The target is a J domain-containing protein from Gammaproteobacteria.

Target sequence: MNELKGDLVAAENEINLLNSQLNYKKSTENNNLCDLDILGYEIHPSSHELRKRYKNLASIYHPDKGGSKVMMQRLNDAYEKLRRKVA
Starting nanobody, numbered sequentially along the chain: QVQLVESGGGSVQAGGSLRLSCVASGDTDDIDSMGWFRQAPGKEREGVAALDIFLGSTYYADSVKGRFTVSLDNAKNTVYLQMNSLKPEDTALYYCAAAYTLLVTNDFTTDFDYWGQGTQVTVSA

Computed backbone of the complex, before any changes:
């Protein structure tokens, strides 16, 4: 049970990453993607969930980790806007 | 709210060194980057050095690279700026700043959410 639970968490994180990458590609093509889509949400998450997702995505997208500068800038912009609305 | 208090400024001869400190207090848990800016009279404020807290990355303006070092205390509430080989051109009011997002590049384009009142650094020829 604990091993399966760990596998589910890892799989969920990978799904969230793939959805974020897909939504980012749509944003560059359509220029209509909202901030929630960049972070992989349909509705506004809690502050705790938002920060956790931001850190997960940033650790992959950040240029210092070999990621995309443009995606990291868009991620920062989306996170800033969503943080303000949570308050 | 986050409050930032700078200290360590002063007057020094060219070639000298100073160490600035910035203590963060308040609701600091979500701060992901901290940095140093400076503003000389008649000039726009410019980024000097910054770091990302959870990634550990550091960023420096070209004009200070190799001379200045930014670092973080293990408590993560204090950021330092070690300034070596100081030049008269480094004379400015130095501000500590903190942000909820990570820095992406050395151009310091991230909007910083909190600012200190500044500490003066004066370098004599």
């Amino acid at each position: 049970m604990n091993e399966l639970k760990g596998d589910l968490v890892a799989a969920e994180n990978e799904i969230n990453l793939l959805n974020s990458q897909l939504n980012y590609k749509k944003s560059t093509e359509n220029n209509n993607l909202c901030d929630l889509d960049i972070l992989g949400y349909e509705i506004h998450p809690s502050s705790h969930e938002l920060r956790k997702r931001y850190k997960n995505l940033a650790s992959i997208y950040h240029p210092d980790k070999g990621g995309s500068k443009v995606m990291m800038q868009r991620l920062n912009d989306a996170y800033e806007k969503l943080r303000r609305k949570v308050a | 709210q986050v409050q930032l208090v700078e200290s360590g400024g002063g007057s020094v001869q060219a070639g000298g060194s100073l160490r600035l400190s910035c203590v963060a207090s308040g609701d600091t848990d979500d701060i992901d980057s901290m940095g140093w800016f400076r503003q000389a009279p008649g000039k726009e404020r410019e980024g000097v050095a910054a770091l990302d807290i959870f990634l550990g990355s550091t960023y420096y303006a070209d004009s200070v690279k190799g001379r200045f070092t930014v670092s973080l205390d293990n408590a993560k509430n204090t950021v330092y700026l070690q300034m070596n080989s100081l030049k008269p051109e480094d004379t400015a009011l130095y501000y500590c700043a903190a942000a909820y997002t990570l820095l992406v590049t050395n151009d310091f384009t991230t909007d910083f959410d909190y600012w200190g009142q500044g500490t003066q650094v004066t370098v004599s020829a």

Every structure and every effect on binding described here is computed by a model, not measured in an experiment.

The first mutant carries aspartate 29 to threonine, in CDR1, and is about as good a predicted binder as the template. In the template, the backbone of Asp29 hydrogen-bonds to the target's Arg51, and Thr29 keeps that bond. The side chain has no listed contact of its own, which probably explains why changing it matters so little. The template stays as it was.

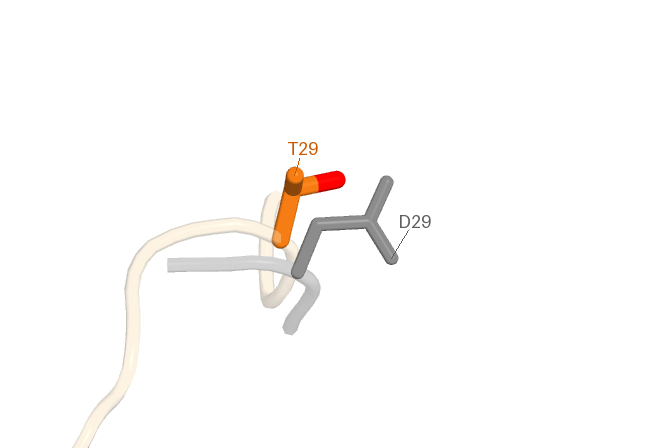
Close-up of aspartate 29 to threonine, with the old side chain in gray and the new one in orange; no target residue, which would be blue, is near enough to be drawn. The close-ups each come from a single predicted structure, whose polar contacts are dashed; the text follows the consensus of the predictions, so the two can differ.

Next comes threonine 105 to serine, in CDR3, and again the mutant and the template are predicted to bind about equally well. Thr105 rests against the target's Lys69, while the smaller Ser105 hardly reaches it. Elsewhere, the binder's Asp107 gains a salt bridge with that same lysine, which may offset the loss. The edit is not kept.

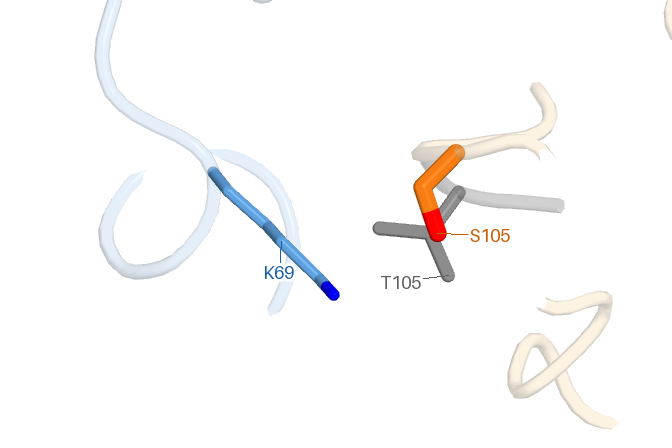
Close-up of threonine 105 to serine beside the target's Lys69.

Now leucine 55 to glutamate, in CDR2: this mutant is a poorer predicted binder. Leu55 lies against the target's His62. For the mutant the model gives no trustworthy placement, so its new contacts are unknown. A likely reason is that a charged side chain replaces a greasy one that was in contact with the target. The template keeps Leu55.

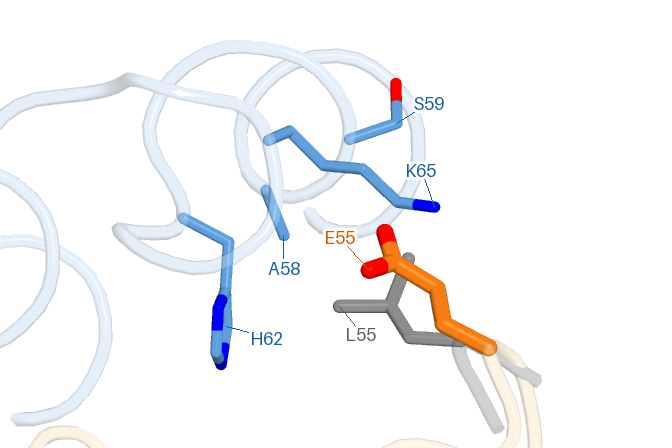
Close-up of leucine 55 to glutamate, laid onto the earlier design's pose, near the target's Ala58, Ser59, His62 and Lys65.

Two CDR3 edits arrive together, threonine 101 to valine and aspartate 111 to asparagine, and the mutant is a better predicted binder. Thr101 touches the target's Asn76, Tyr79 and Glu80; Val101 holds all of these and adds Tyr54. Residue 111 has only a marginal contact with the target's Glu80 before and after, but the edit removes a negative charge near an acidic residue. Either change could help, and nothing here separates them. Both become part of the template.

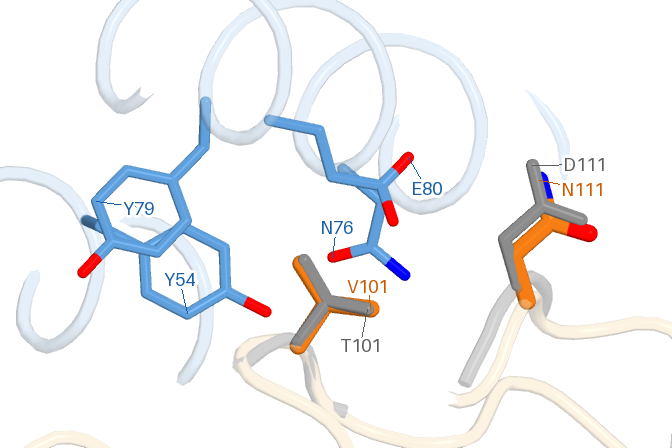
Close-up of threonine 101 to valine and aspartate 111 to asparagine, with the target's Tyr54, Asn76, Tyr79 and Glu80.

Consider phenylalanine 54 to lysine, in CDR2, a poorer predicted binder than the template. Phe54 lies against the target's Lys55. The mutant's pose can't be trusted, but the edit would set a positive charge near another one, and repulsion is a plausible cause. Phe54 stays.

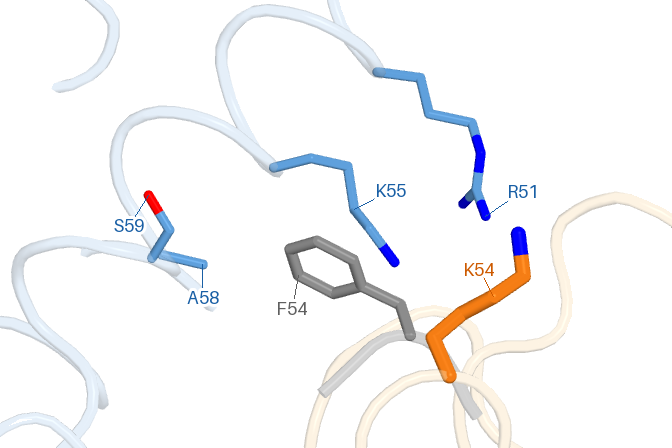
Close-up of phenylalanine 54 to lysine, with the target's Arg51, Lys55, Ala58 and Ser59.

The next mutant joins aspartate 32 to asparagine, in CDR1, with leucine 102 to glycine, in CDR3. It is a poorer predicted binder. Asp32 forms a salt bridge with the target's Arg51, which neutral asparagine cannot do. Leu102 touches His62 and Met72 with its side chain, and its backbone hydrogen-bonds to Tyr54 and Asn76; glycine has no side chain to offer. Both losses may count, but the pair can't be split, and the mutant's own pose is uncertain. Neither edit is kept.

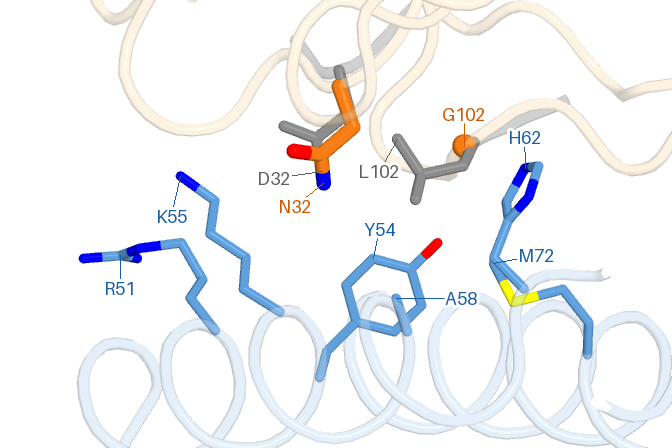
Close-up of leucine 102 to glycine and aspartate 32 to asparagine, with the target's Arg51, Tyr54, Lys55, Ala58, His62 and Met72.

Phenylalanine 54 to leucine and tyrosine 100 to leucine, in CDR2 and CDR3, also make a poorer predicted binder. In the template, Phe54 meets the target's Lys55 and Tyr100 meets its Arg83. Each edit trades an aromatic ring for a smaller aliphatic chain beside a positively charged residue, which may weaken the contact. The mutant has no dependable pose, and the blame can't be divided. The template is unchanged.

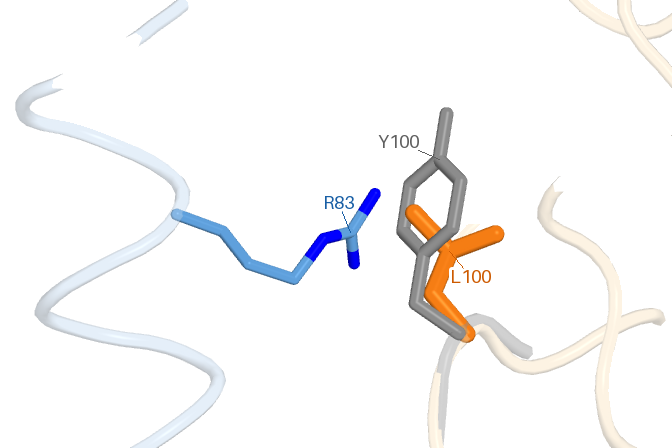
Close-up of tyrosine 100 to leucine beside the target's Arg83.

Phenylalanine 54 to leucine returns, this time with leucine 102 to proline, and the mutant is a far poorer predicted binder. Besides the Phe54 contact with Lys55, the edits put at risk Leu102's contacts with the target's His62 and Met72 and its backbone hydrogen bonds to Tyr54 and Asn76. Proline restricts the backbone and lacks its usual N–H, so it may disturb that bonding. Without a reliable pose, this remains a suspicion. Both edits are dropped.

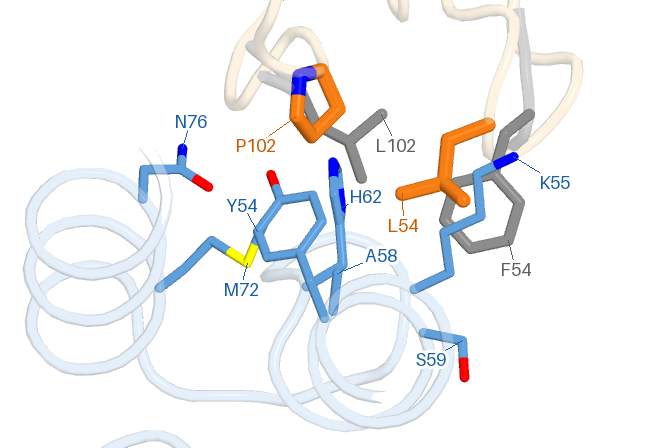
Close-up of leucine 102 to proline and phenylalanine 54 to leucine, with the target's Tyr54, Lys55, Ala58, Ser59, His62, Met72 and Asn76.

With aspartate 29 to valine in CDR1 and tyrosine 59 to lysine in CDR2, the mutant is roughly the template's equal as a predicted binder. Val29 keeps the backbone hydrogen bond to the target's Arg51. Tyr59 hydrogen-bonds to His62 and Asp64; Lys59 gives these up for a salt bridge with Asp64. One polar interaction perhaps makes up for the other. The template keeps Asp29 and Tyr59.

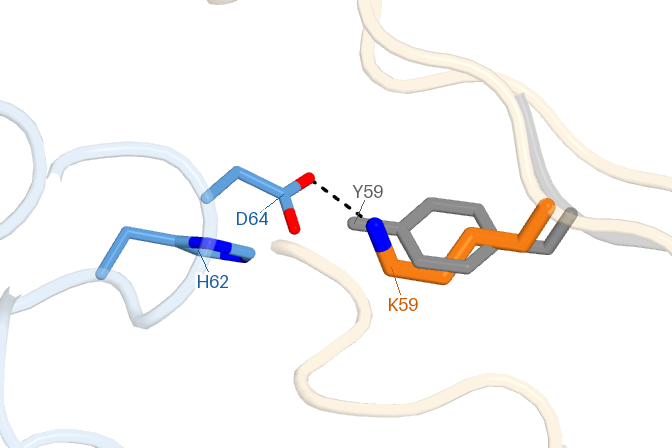
Close-up of tyrosine 59 to lysine, with the target's His62 and Asp64.

Threonine 105 to arginine gives a poorer predicted binder. Thr105 sits against the target's Lys69, and a long, positively charged side chain there probably meets repulsion as well as crowding. The mutant's pose is not reliable enough to show which. Thr105 remains.

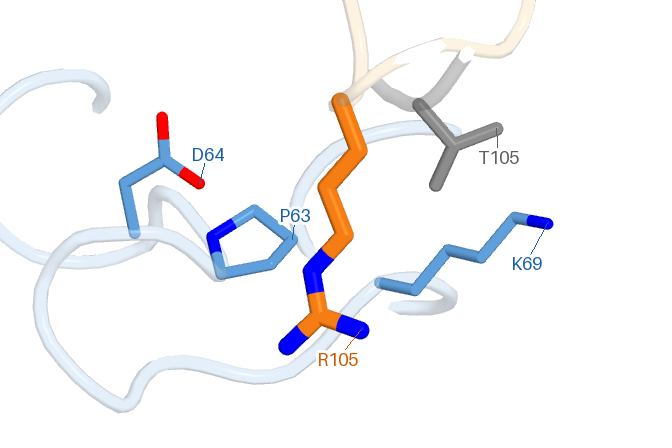
Close-up of threonine 105 to arginine, with the target's Pro63, Asp64 and Lys69.

Aspartate 52 to leucine, in CDR2, makes a better predicted binder. Asp52 has only slight contact with the target's His62, whereas Leu52 settles against it. The binder's Tyr59 loses its hydrogen bond to His62 in the process, so the gain comes at a price. The likeliest reason is the new nonpolar contact. Leu52 enters the template.

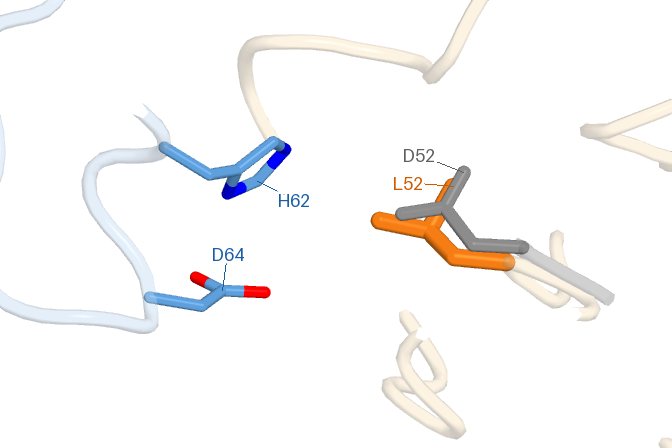
Close-up of aspartate 52 to leucine, with the target's His62 and Asp64.

On that template, tyrosine 59 to histidine is a better predicted binder too. Tyr59 hydrogen-bonds to the target's Asp64 and touches it, and His59 does both as well. Nearby, the binder's Ser57 gains contact with Asp64. Perhaps the smaller ring lets the loop settle more closely around the aspartate, though the contacts alone hardly account for the improvement. His59 is carried forward.

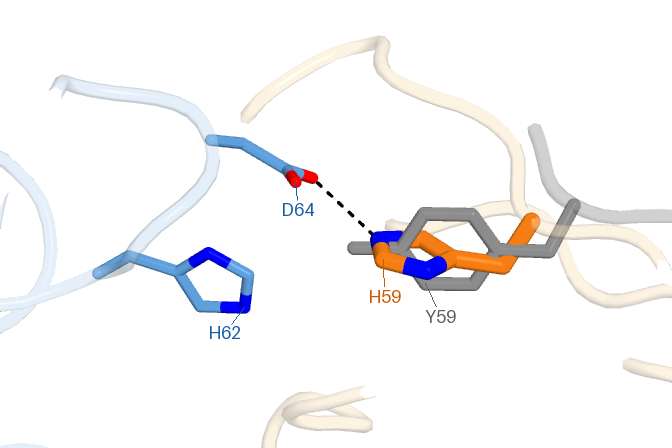
Close-up of tyrosine 59 to histidine, with the target's His62 and Asp64.

Phenylalanine 54 to tyrosine and tyrosine 100 to phenylalanine amount to adding one hydroxyl and removing another. The mutant is a poorer predicted binder. Yet residue 54 still lies against the target's Lys55, and residue 100 against its Arg83. The listed contacts don't explain the result, nor do they say which edit matters. The template keeps Phe54 and Tyr100.

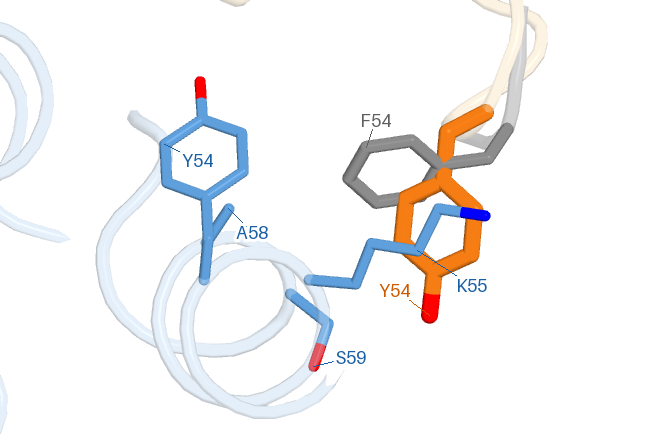
Close-up of phenylalanine 54 to tyrosine, with the target's Tyr54, Lys55, Ala58 and Ser59.

Serine 57 to arginine, in CDR2, is paired with leucine 102 to valine, in CDR3, and the mutant is a far poorer predicted binder. Ser57 hydrogen-bonds to the target's Asp64 and touches it. Leu102 contacts His62 and Met72, with backbone hydrogen bonds to Tyr54 and Asn76. Arginine's charge should suit Asp64, so its bulk is the likelier problem at 57, while valine is shorter than leucine at 102. The pose is too uncertain to choose between them, and neither edit stays.

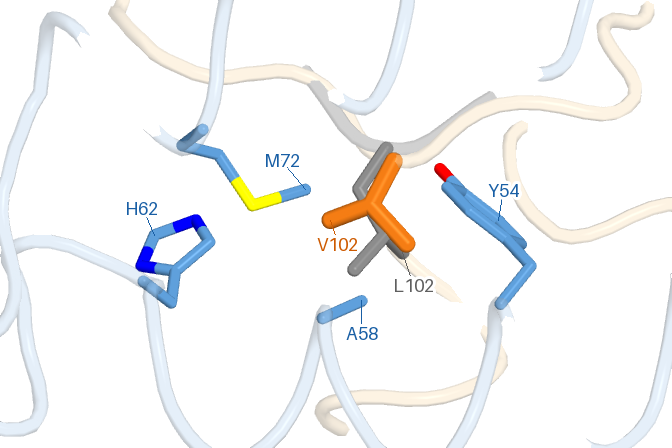
Close-up of leucine 102 to valine, with the target's Tyr54, Ala58, His62 and Met72.

Leucine 55 to phenylalanine leaves the mutant about level with the template as a predicted binder. Leu55 touches the target's His62 and Lys65; Phe55 keeps both and reaches Ala58 and Ser59. Meanwhile, the binder's Ser57 loses its contact with Asp64, though not its hydrogen bond. The gain and loss may cancel. Leu55 stays.

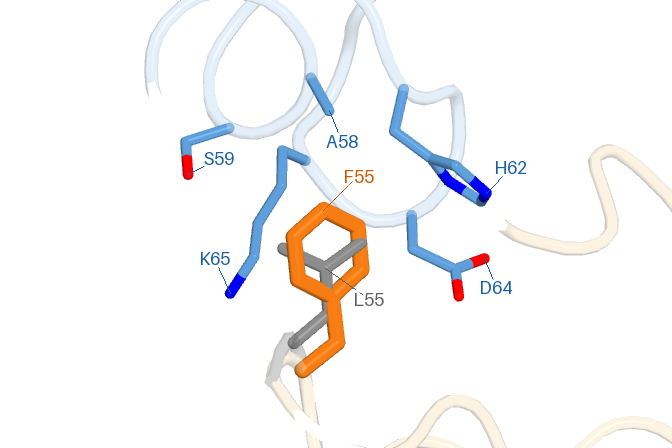
Close-up of leucine 55 to phenylalanine, with the target's Ala58, Ser59, His62, Asp64 and Lys65.

Serine 57 to threonine is likewise no real change as a predicted binder. Thr57 retains both the hydrogen bond to the target's Asp64 and the contact with it. The two side chains share a hydroxyl, which is probably why they are interchangeable. The template keeps Ser57.

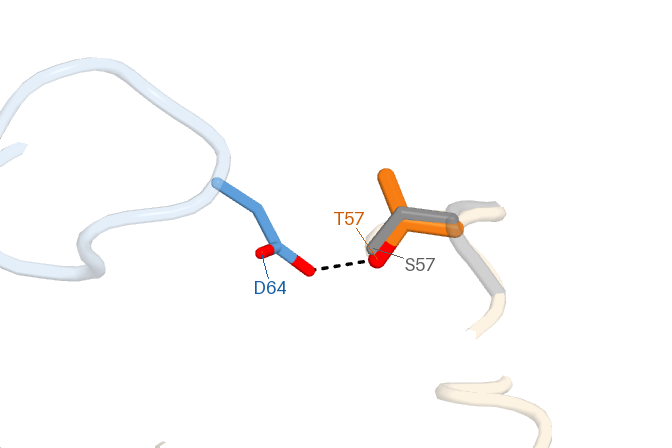
Close-up of serine 57 to threonine beside the target's Asp64.

Aspartate 30 to threonine, in CDR1, and leucine 52 to proline, in CDR2, together give a far poorer predicted binder. Asp30 forms salt bridges with the target's Arg51 and Arg83; uncharged Thr30 only grazes them. Pro52 loses Leu52's contact with His62, and His59 loses its hydrogen bond to Asp64. A new hydrogen bond from Tyr100 to Arg83 and one from Ser57's backbone to Asp64 don't make up for this. Losing the charge pairing is a likely cause, but the proline may share the blame. The template is unchanged.

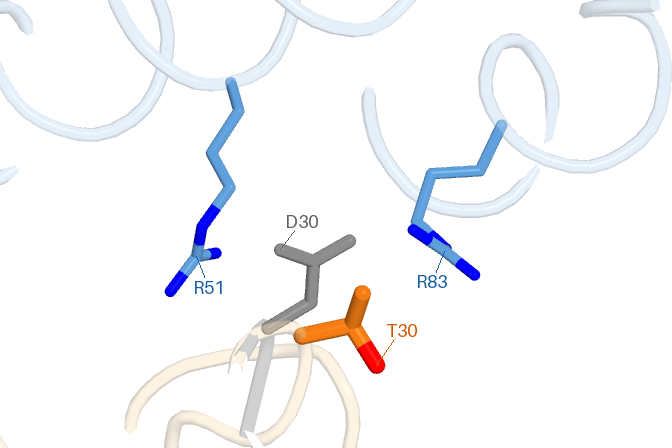
Close-up of aspartate 30 to threonine, with the target's Arg51 and Arg83.

Leucine 103 to tyrosine, in CDR3, is a poorer predicted binder. The backbone of residue 103 hydrogen-bonds to the target's His62 in both versions, so the contacts don't explain the drop. The larger, more polar side chain may fit its surroundings less well. Leu103 stays.

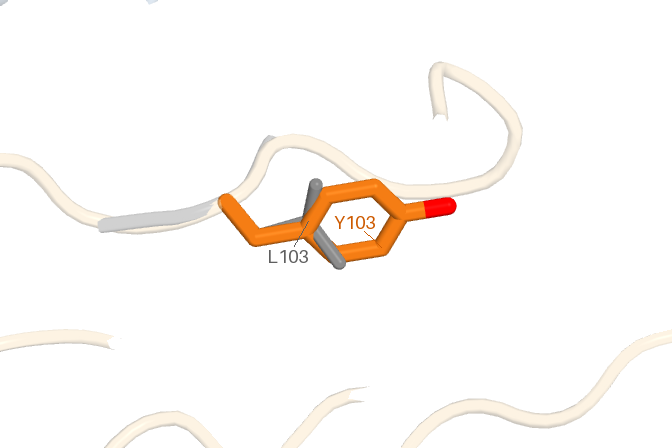
Close-up of leucine 103 to tyrosine, with no target residue near enough to be drawn.

Aspartate 29 to threonine comes back, now with leucine 102 to asparagine, and the mutant is a better predicted binder. Thr29 again keeps the backbone bond to the target's Arg51. Asn102 keeps its backbone bonds to Tyr54 and Asn76; its side chain gives up His62 and Met72 but gains a hydrogen bond to Tyr54. The binder's Leu55 also gains contact with Ser59 and a backbone hydrogen bond to Lys65. Since the threonine alone made little difference on an earlier template, asparagine is the likelier source of the gain, though not a proven one. Both edits are adopted.

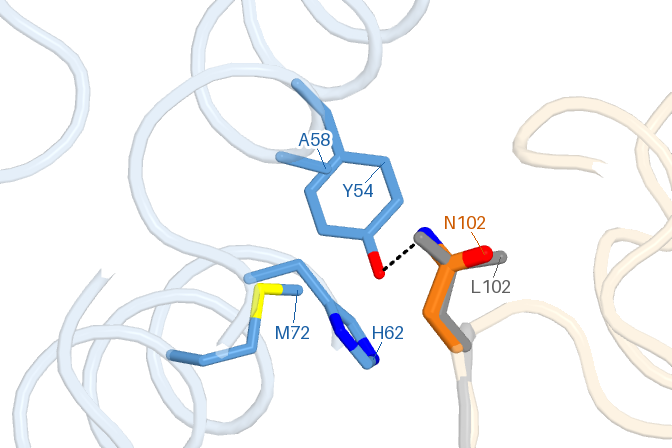
Close-up of leucine 102 to asparagine, with the target's Tyr54, Ala58, His62 and Met72.

This mutant is the best design overall, a far better predicted binder than the starting nanobody.

Final sequence: QVQLVESGGGSVQAGGSLRLSCVASGDTTDIDSMGWFRQAPGKEREGVAALLIFLGSTHYADSVKGRFTVSLDNAKNTVYLQMNSLKPEDTALYYCAAAYVNLVTNDFTTNFDYWGQGTQVTVSA

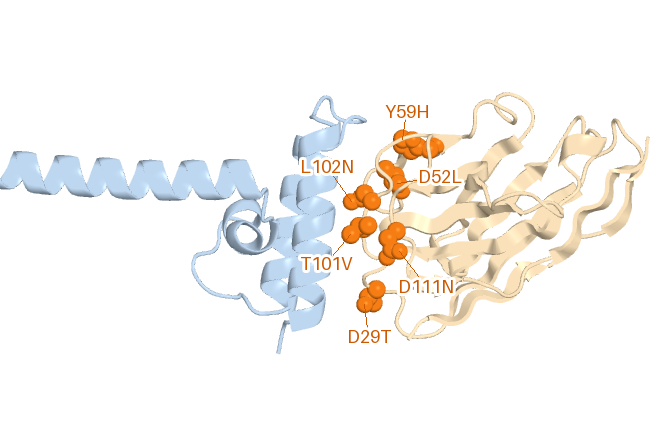
The whole final complex, with the target in pale blue, the binder in pale orange and the side chains that differ from the start as orange spheres.

What does this target want from a binder? The predictions favor acids in CDR1 facing the target's Arg51 and Arg83: Asp30 and Asp32 fill that role, though each was replaced only alongside another edit. Position 29 works through its backbone and tolerates several side chains.

In CDR2, they favor nonpolar side chains at 52 and 55 around His62, with leucine or phenylalanine acceptable at 55 but glutamate not. Phenylalanine suits 54, beside Lys55; lysine does worse there, and the leucine and tyrosine mutants also do worse, but always with a second edit. Near Asp64, a small hydroxyl side chain serves at 57 and histidine at 59.

In CDR3, valine at 101 and asparagine at 102 belong to improved designs, each with a partner edit. Glycine, proline and valine at 102 all appear in poorer mutants, also with partners. Tyr100 beside Arg83 and Leu103 are best left alone, and 105 should stay small, since arginine does worse near Lys69. The things to avoid are added positive charge beside the target's lysines, lost acids opposite its arginines, and proline at 52 or 102, where the evidence is suggestive rather than isolated.